Tuning a nanobody against an RpiR-type helix-turn-helix domain

The target is an HTH rpiR-type domain-containing protein, possibly just one domain of it. The site is a mostly helical surface with hydrophobic and acidic patches.

Target sequence: MFLKNLKQHYDRLSVNEQEVIDYLMRQKEIESLTLKTISNELFISSSTVIRACKKLGYQTYNELRYDLRLSKELKKIKPS

Starting nanobody: EVQLVESGGGLVQAGGSLRLSCVASGIPLSDNSVAWYRQPPGNERDWVATIIADLLIYADSVKGRFTVSRDNAKNTLYLQMNSLEPEDTATYYCWDFSHKIWGQGTLVTVSS

Folding the sequences together gives this model.
């Protein structure tokens, strides 16, 4: 699900929005990551994180996080 | 200390092929997401392709014609460009998401 959404919608993401997705995919564990922690770590706005989620077809960051976690558990995404 | 250096650009006739290289120093590309962008003359940079995790993702305008690959032993990202069109004329850049760094660019000119 997450990888399909990523492939279908990636071209709509700005560079900063692509950076958000890259960051999340590189993390070994994402359950503790909030909009605030992502924003602080990447020096980008929470609205940028939200826009990335919406462009990928998620209504909320929590929806994206849940789907990405499932994808990581199925070993379809290797953490860096 | 962290650098990306693009090469392989040049002049080519429409229908031709080129392979661009992006050599990284100071970081291992194997663990990072990297992308190709291009900037046509007088225009903004446009996204071309990305390696993210195990996925290869391409802009619609280049699907089926361009292929991204990575040689981890050489710490090099490649862009194989086939069936080139004049609209592909641009300066091509690689981008490393982890370090937020661009290369200097390599110019590709496609003549009709």
């Amino acid at each position: 699900m997450f990888l399909k959404n990523l492939k279908q919608h990636y071209d709509r993401l700005s560079v900063n929005e692509q950076e958000v997705i890259d960051y999340l995919m590189r993390q070994k564990e994402i359950e503790s990551l909030t909009l605030k922690t992502i924003s602080n770590e990447l020096f980008i706005s929470s609205s940028t994180v939200i826009r990335a989620c919406k462009k990928l077809g998620y209504q909320t960051y929590n929806e994206l996080r849940y789907d990405l976690r499932l994808s990581k558990e199925l070993k379809k995404i290797k953490p860096s | 200390e962290v650098q990306l250096v693009e090469s392989g650009g040049g002049l080519v006739q429409a229908g031709g092929s080129l392979r661009l290289s992006c050599v990284a120093s100071g970081i291992p590309l194997s663990d990072n997401s990297v992308a190709w962008y291009r900037q046509p003359p007088g225009n903004e940079r446009d996204w071309v392709a990305t390696i993210i995790a195990d996925l290869l993702i391409y802009a619609d305008s280049v699907k089926g014609r361009f292929t991204v690959s990575r040689d981890n032993a050489k710490n090099t990202l490649y862009l194989q460009m086939n069936s080139l069109e004049p609209e592909d004329t641009a300066t091509y850049y690689c981008w490393d998401f982890s370090h937020k760094i661009w290369g200097q660019g390599t110019l590709v000119t496609v003549s009709s």

Numbering runs sequentially along each chain rather than by an antibody scheme. All structures and binding outcomes here are computed, not measured.

At the start, the binder's CDR2 lies against target L3, L6, Y10, D22 and M25, and its CDR3 against V15, Q18, E19, D22 and L42. The framework contributes too: binder Y37 meets target V15 and Q18, and binder W47 covers Y10 and D11. Mutations always refer to the binder, and each step builds on the running best.

Step 1 makes A53F and I57L in CDR2. A53 only grazes target M25 and I77, while I57 rests on Y10. In summary, predicted binding goes up. F53 now lies against target M25, R26, I77, K78 and P79, and L57 reaches L6 and K7 as well as Y10. Both probably bury more nonpolar surface, though their shares are not separated here. Binder T50 loses its hydrogen bond to target Y10, and binder I52 leaves L6. Both mutations are carried forward.

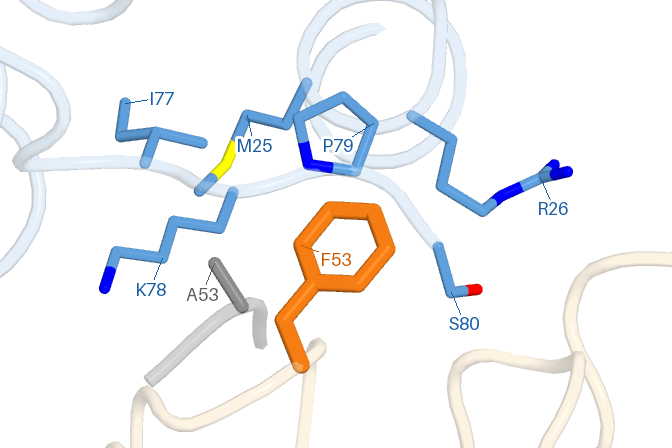
A53F, with the old side chain gray, the new one orange, and target M25, R26 and I77 to S80 blue. Dashes in these pictures mark polar contacts in a single prediction; some don't hold up in repeat predictions, and the text doesn't count them.

Step 2 makes F97Y and S98D in CDR3. F97 sits against target Q18, E19 and D22, and S98 brushes R26. With this pair, the binder is predicted to bind far worse. No reliable placement emerges, so there are no new contacts to read. The hydroxyl may crowd the site, or the aspartate may be repelled by the acidic patch.

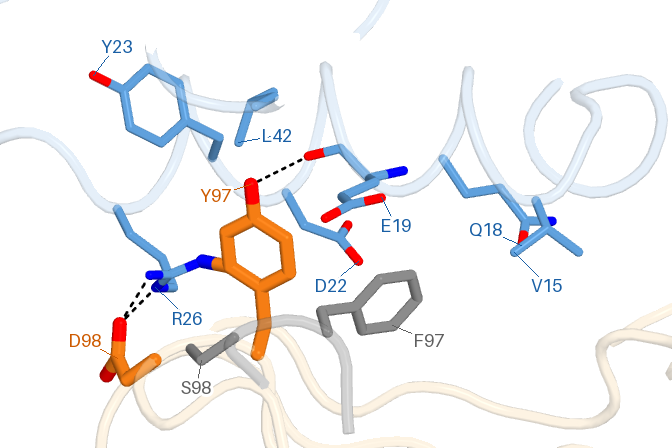
F97Y and S98D near target Q18, E19, D22 and R26.

Step 3 makes V34L in CDR1, where the valine has no steady contact with the target. The predicted outlook for binding is positive. The leucine makes no steady contact either, but binder T50 regains its hydrogen bond to target Y10, while binder I52 leaves D22. The effect is presumably indirect, perhaps through internal packing that shifts the loops. V34L joins the running best.

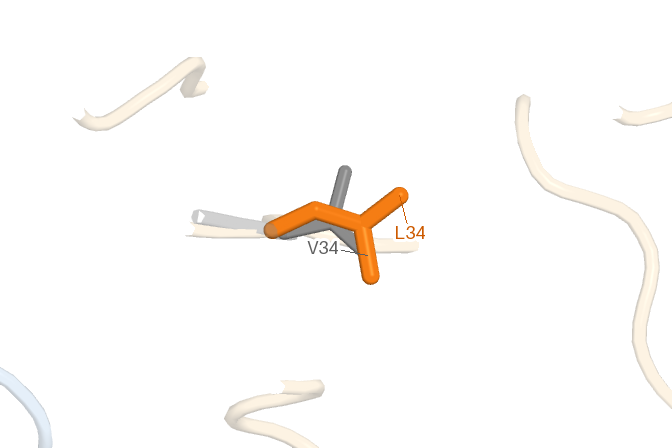
V34L, with no target residue close enough to draw.

Step 4 makes S30F in CDR1 and L55M in CDR2. The backbone of S30 hydrogen-bonds to target S80, and L55 skims L3, L6, K7 and M25. Judged against the running best, predicted binding is about unchanged. M55 settles against target L3, L6 and K7, but F30 finds no steady partner and binder L57 loses L6. Gains and losses may cancel, and neither mutation is kept.

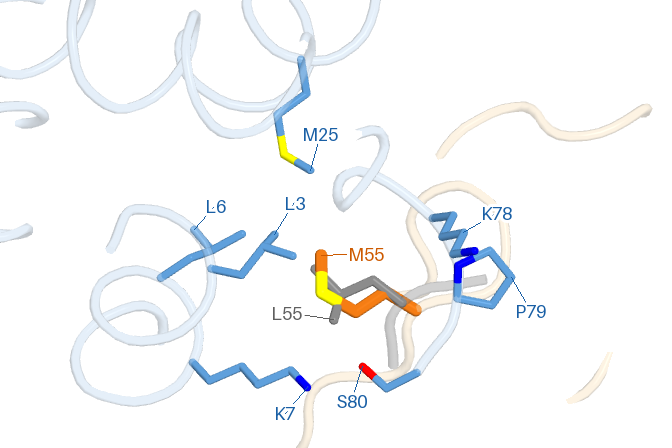
L55M beside target L3, L6, K7 and M25.

Step 5 makes S33N in CDR1 and F97L in CDR3. S33 hydrogen-bonds to target D22, and F97 spans Q18, E19 and D22. Under these mutations, the modelled interface becomes weaker. N33 keeps the bond, and binder S98 gains bonds to target D22 and R26, but L97 misses E19 and binder L57 loses L6. The extra hydrogen bonds may not repay the loss of a broad aromatic face, although S33N could also be responsible.

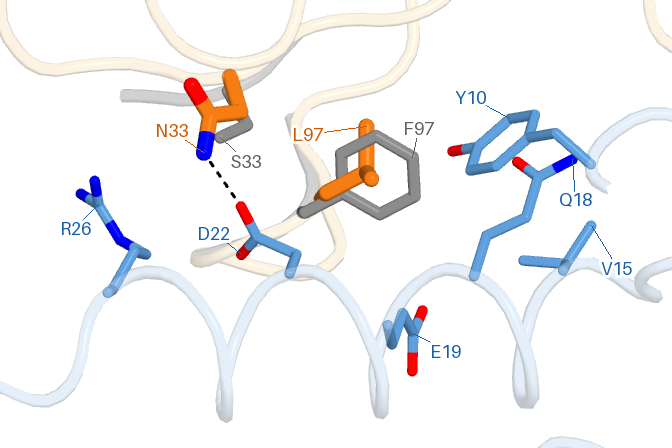
S33N and F97L near target Q18, E19, D22 and R26.

Step 6 makes F53H, replacing the ring that now lies against target R26, I77, K78 and P79. The variant shows reduced predicted binding. H53 hydrogen-bonds to the backbone of target K78 and touches K78 and S80, but gives up R26, I77 and P79. Binder D31 also loses its backbone bond to R26, and binder W95 its contact with E19. A smaller, more polar ring seems less suited to this spot.

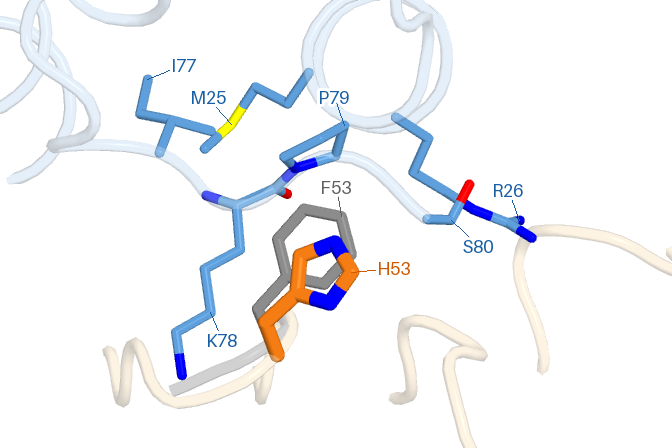
F53H among target R26, I77, K78, P79 and S80.

Step 7 makes F53A, changing the same ring between target R26 and I77 to P79. The direction of predicted binding is sharply downward. A53 holds no steady contact, and the backbone bond from binder D31 to target R26 disappears. This single reversion shows that the phenylalanine matters in its own right, probably by bridging the helix and the C-terminal tail.

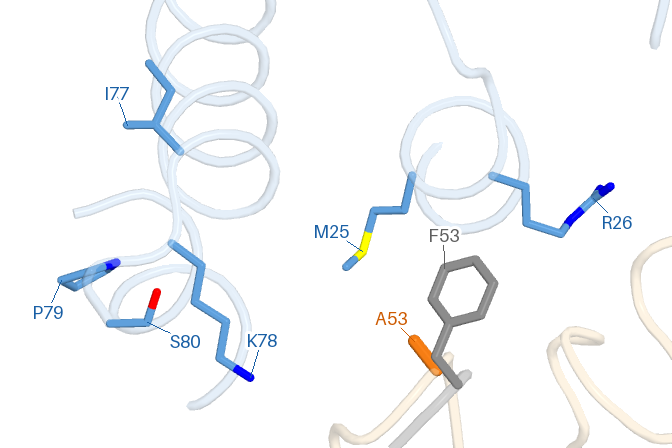
F53A near target M25, R26 and I77 to S80.

Step 8 pairs T50I with F53A. T50 touches and hydrogen-bonds to target Y10, and F53 contacts R26 and the tail. As for this combination, the binder is expected to bind far worse. The model cannot settle on a bound position. Isoleucine has no hydroxyl for Y10, but F53A is already costly alone, so little can be said about T50I.

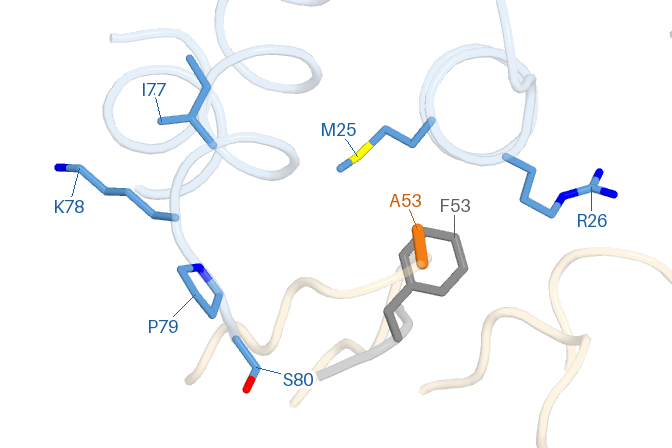
F53A with target R26, I77, K78 and P79 among the residues around it.

Step 9 makes L55D and L57G. L55 lightly touches target L3, L6, K7 and M25, and L57 covers L6, K7 and Y10. The predicted binding outlook is strongly negative. No dependable complex results. Placing a charge beside the target's leucines and removing a side chain could each spoil this largely hydrophobic patch.

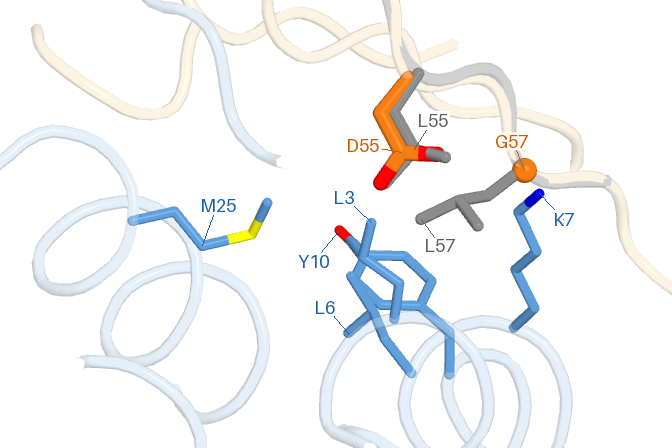
L55D and L57G laid onto the earlier design's pose, near target L3, L6, K7, Y10 and M25.

Step 10 makes F53T and L57A. F53 lies on target R26 and the tail, and L57 on L6, K7 and Y10. Compared with the running best, the pair greatly diminishes predicted binding. The binder's position is left uncertain. Shrinking both side chains plausibly removes too much buried surface, though the cost cannot be divided between them.

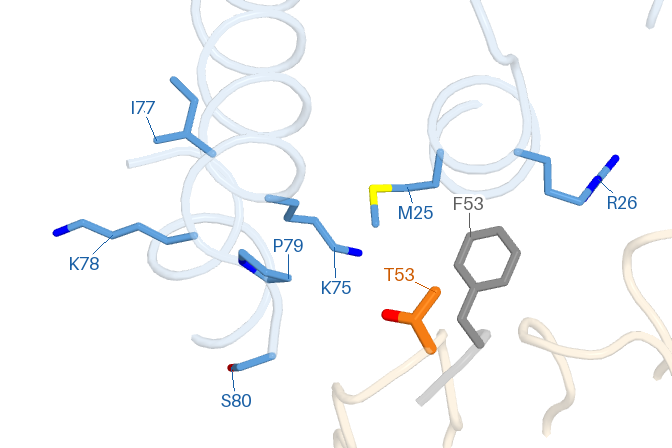
F53T near target M25, R26 and I77 to S80.

Step 11 makes K100Q in CDR3. K100 lies against target E19, forms a salt bridge with it, and hydrogen-bonds to the backbone of L42. The modelled interface becomes neither stronger nor weaker. Q100 still touches E19 but loses both polar links, and binder W95 leaves E19. Those links may be worth little, as is common when they compete with water. The lysine stays.

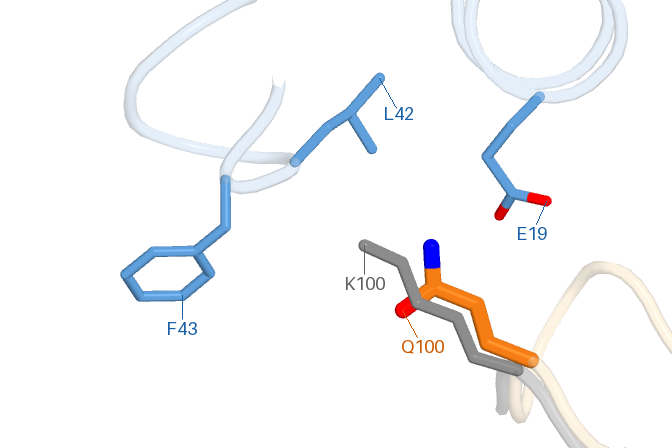
K100Q beside target E19, L42 and F43.

Step 12 makes L55I and K100R. L55 grazes target L3, L6, K7 and M25, while K100 links to E19 and L42. This variant shows improved predicted binding. I55 rests against target L3, and R100 keeps the salt bridge and backbone bond while also lying against L42. Since step 11 found the charge dispensable, added packing is a plausible reason, but it could come from either position. Both are carried forward.

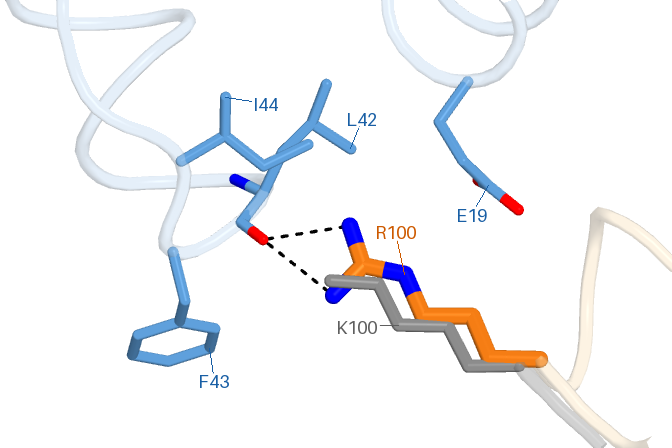
K100R beside target E19, L42, F43 and I44.

Step 13 makes D31N in CDR1, where the backbone hydrogen-bonds to target R26. Overall, predicted binding moves neither up nor down. N31 retains that bond and adds one to target S80. A bond to the last residue of a probably mobile tail may count for little, and the mutation is not kept.

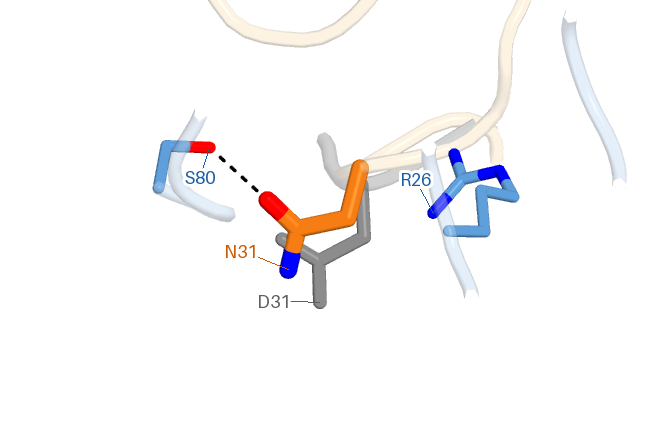
D31N with target R26 and S80.

Step 14 makes N32W in CDR1, where the asparagine just brushes target R26. The binder ends up with worse predicted binding. W32 gets no firmer hold on R26, and binder T50 loses its hydrogen bond to target Y10. The bulky ring may disturb the loops without gaining any useful surface.

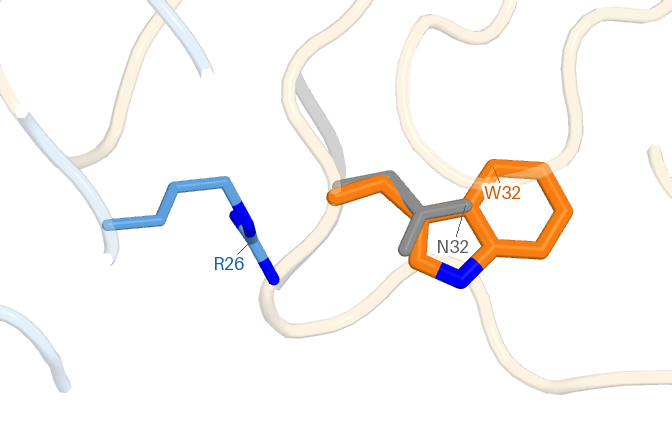
N32W near target R26.

Step 15 makes T50G, at the residue that touches and hydrogen-bonds to target Y10. The outlook for predicted binding is very poor. No trustworthy binding arrangement is found. The hydrogen bond alone is unlikely to explain this, since step 1 improved while losing it. Glycine probably also leaves a gap against Y10 and may loosen the strand supporting CDR2.

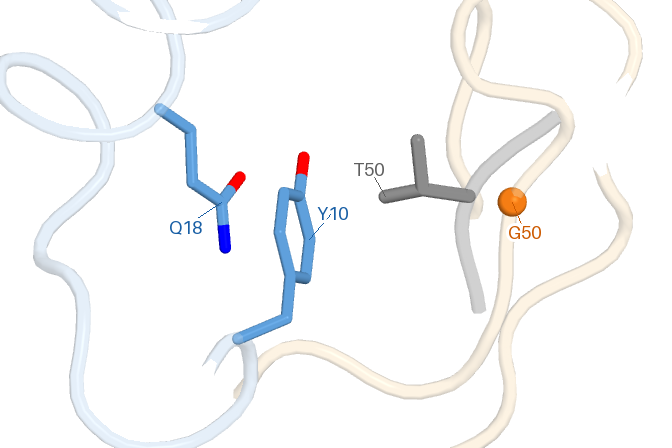
T50G laid onto the earlier design's pose, with target Y10 and Q18.

Step 16 makes D31E and S98R. D31 has its backbone bond to target R26, and S98 has no steady contact. Against the running best, the pair confers no real change in predicted binding. Neither new side chain engages the target steadily, and the backbone bond goes. Both positions seem peripheral, and neither mutation is retained.

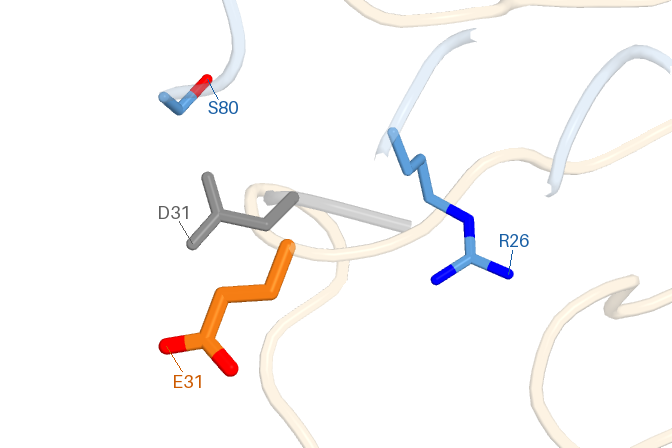
D31E near target R26 and S80.

Step 17 makes I52L and L57D. I52 rests on target M25, and L57 on L6, K7 and Y10. Under this pair, the interface is predicted to become much weaker. The model offers no credible placement. Burying an aspartate against L6 and Y10 is the likelier problem, despite the nearby K7, but I52L is never tested alone.

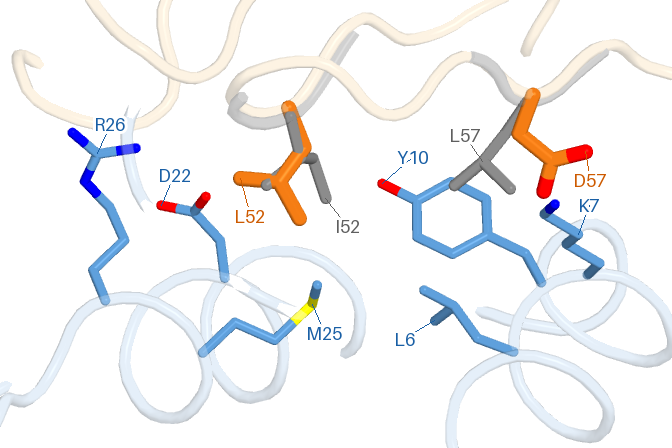
I52L and L57D laid onto the earlier design's pose, near target L6, K7, Y10, D22 and M25.

Step 18 makes F53A and R100K. F53 contacts target R26 and the tail, and R100 engages E19 and L42. The variant shows greatly reduced predicted binding. A53 only skims target I77 and K78, while K100 keeps its polar links but no longer lies against L42. Binder S33 and I52 now touch D22, but the hydrogen bonds from binder D31, S33 and T50 to target R26, D22 and Y10 vanish. Given step 7, F53A could account for most of the drop.

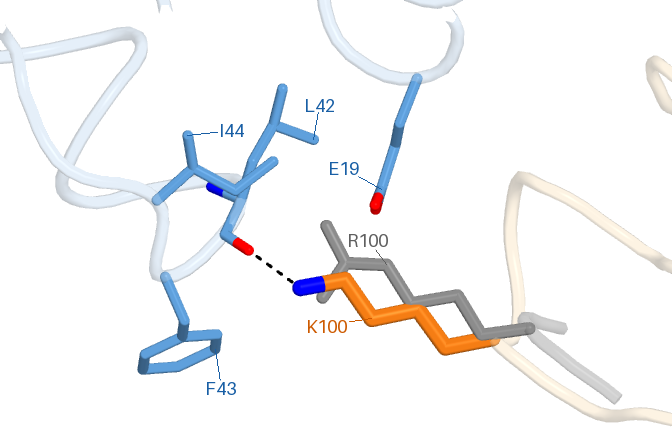
R100K beside target E19, L42, F43 and I44.

The best design overall comes from step 12 and carries V34L, A53F, L55I, I57L and K100R. It is predicted to bind far better than the start, with moderate confidence in the modelled interface.

Final nanobody: EVQLVESGGGLVQAGGSLRLSCVASGIPLSDNSLAWYRQPPGNERDWVATIIFDILLYADSVKGRFTVSRDNAKNTLYLQMNSLEPEDTATYYCWDFSHRIWGQGTLVTVSS

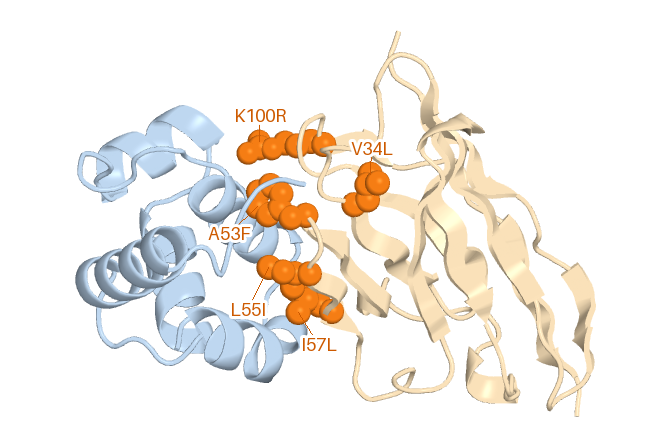
The final complex, with the target pale blue, the binder pale orange, and side chains that differ from the start as orange spheres.

For this target, the predictions favor well-placed packing over extra polar contacts. The clearest preference is a large nonpolar ring at binder position 53, spanning target R26 and I77 to P79. They also favor threonine at 50 against target Y10 and leucine at 34 as indirect support. On evidence from paired mutations, they favor aliphatic residues at 55 and 57 for target L3, L6, K7 and Y10, phenylalanine at 97 across Q18, E19 and D22, and arginine at 100 for E19 and L42. Binder Y37, W47 and W95 stay in the interface but are untested.

The predictions argue against small or polar residues at 53, glycine at 50 and tryptophan at 32. Less directly, they argue against stripping side chains from, or adding acids to, the hydrophobic face of CDR2.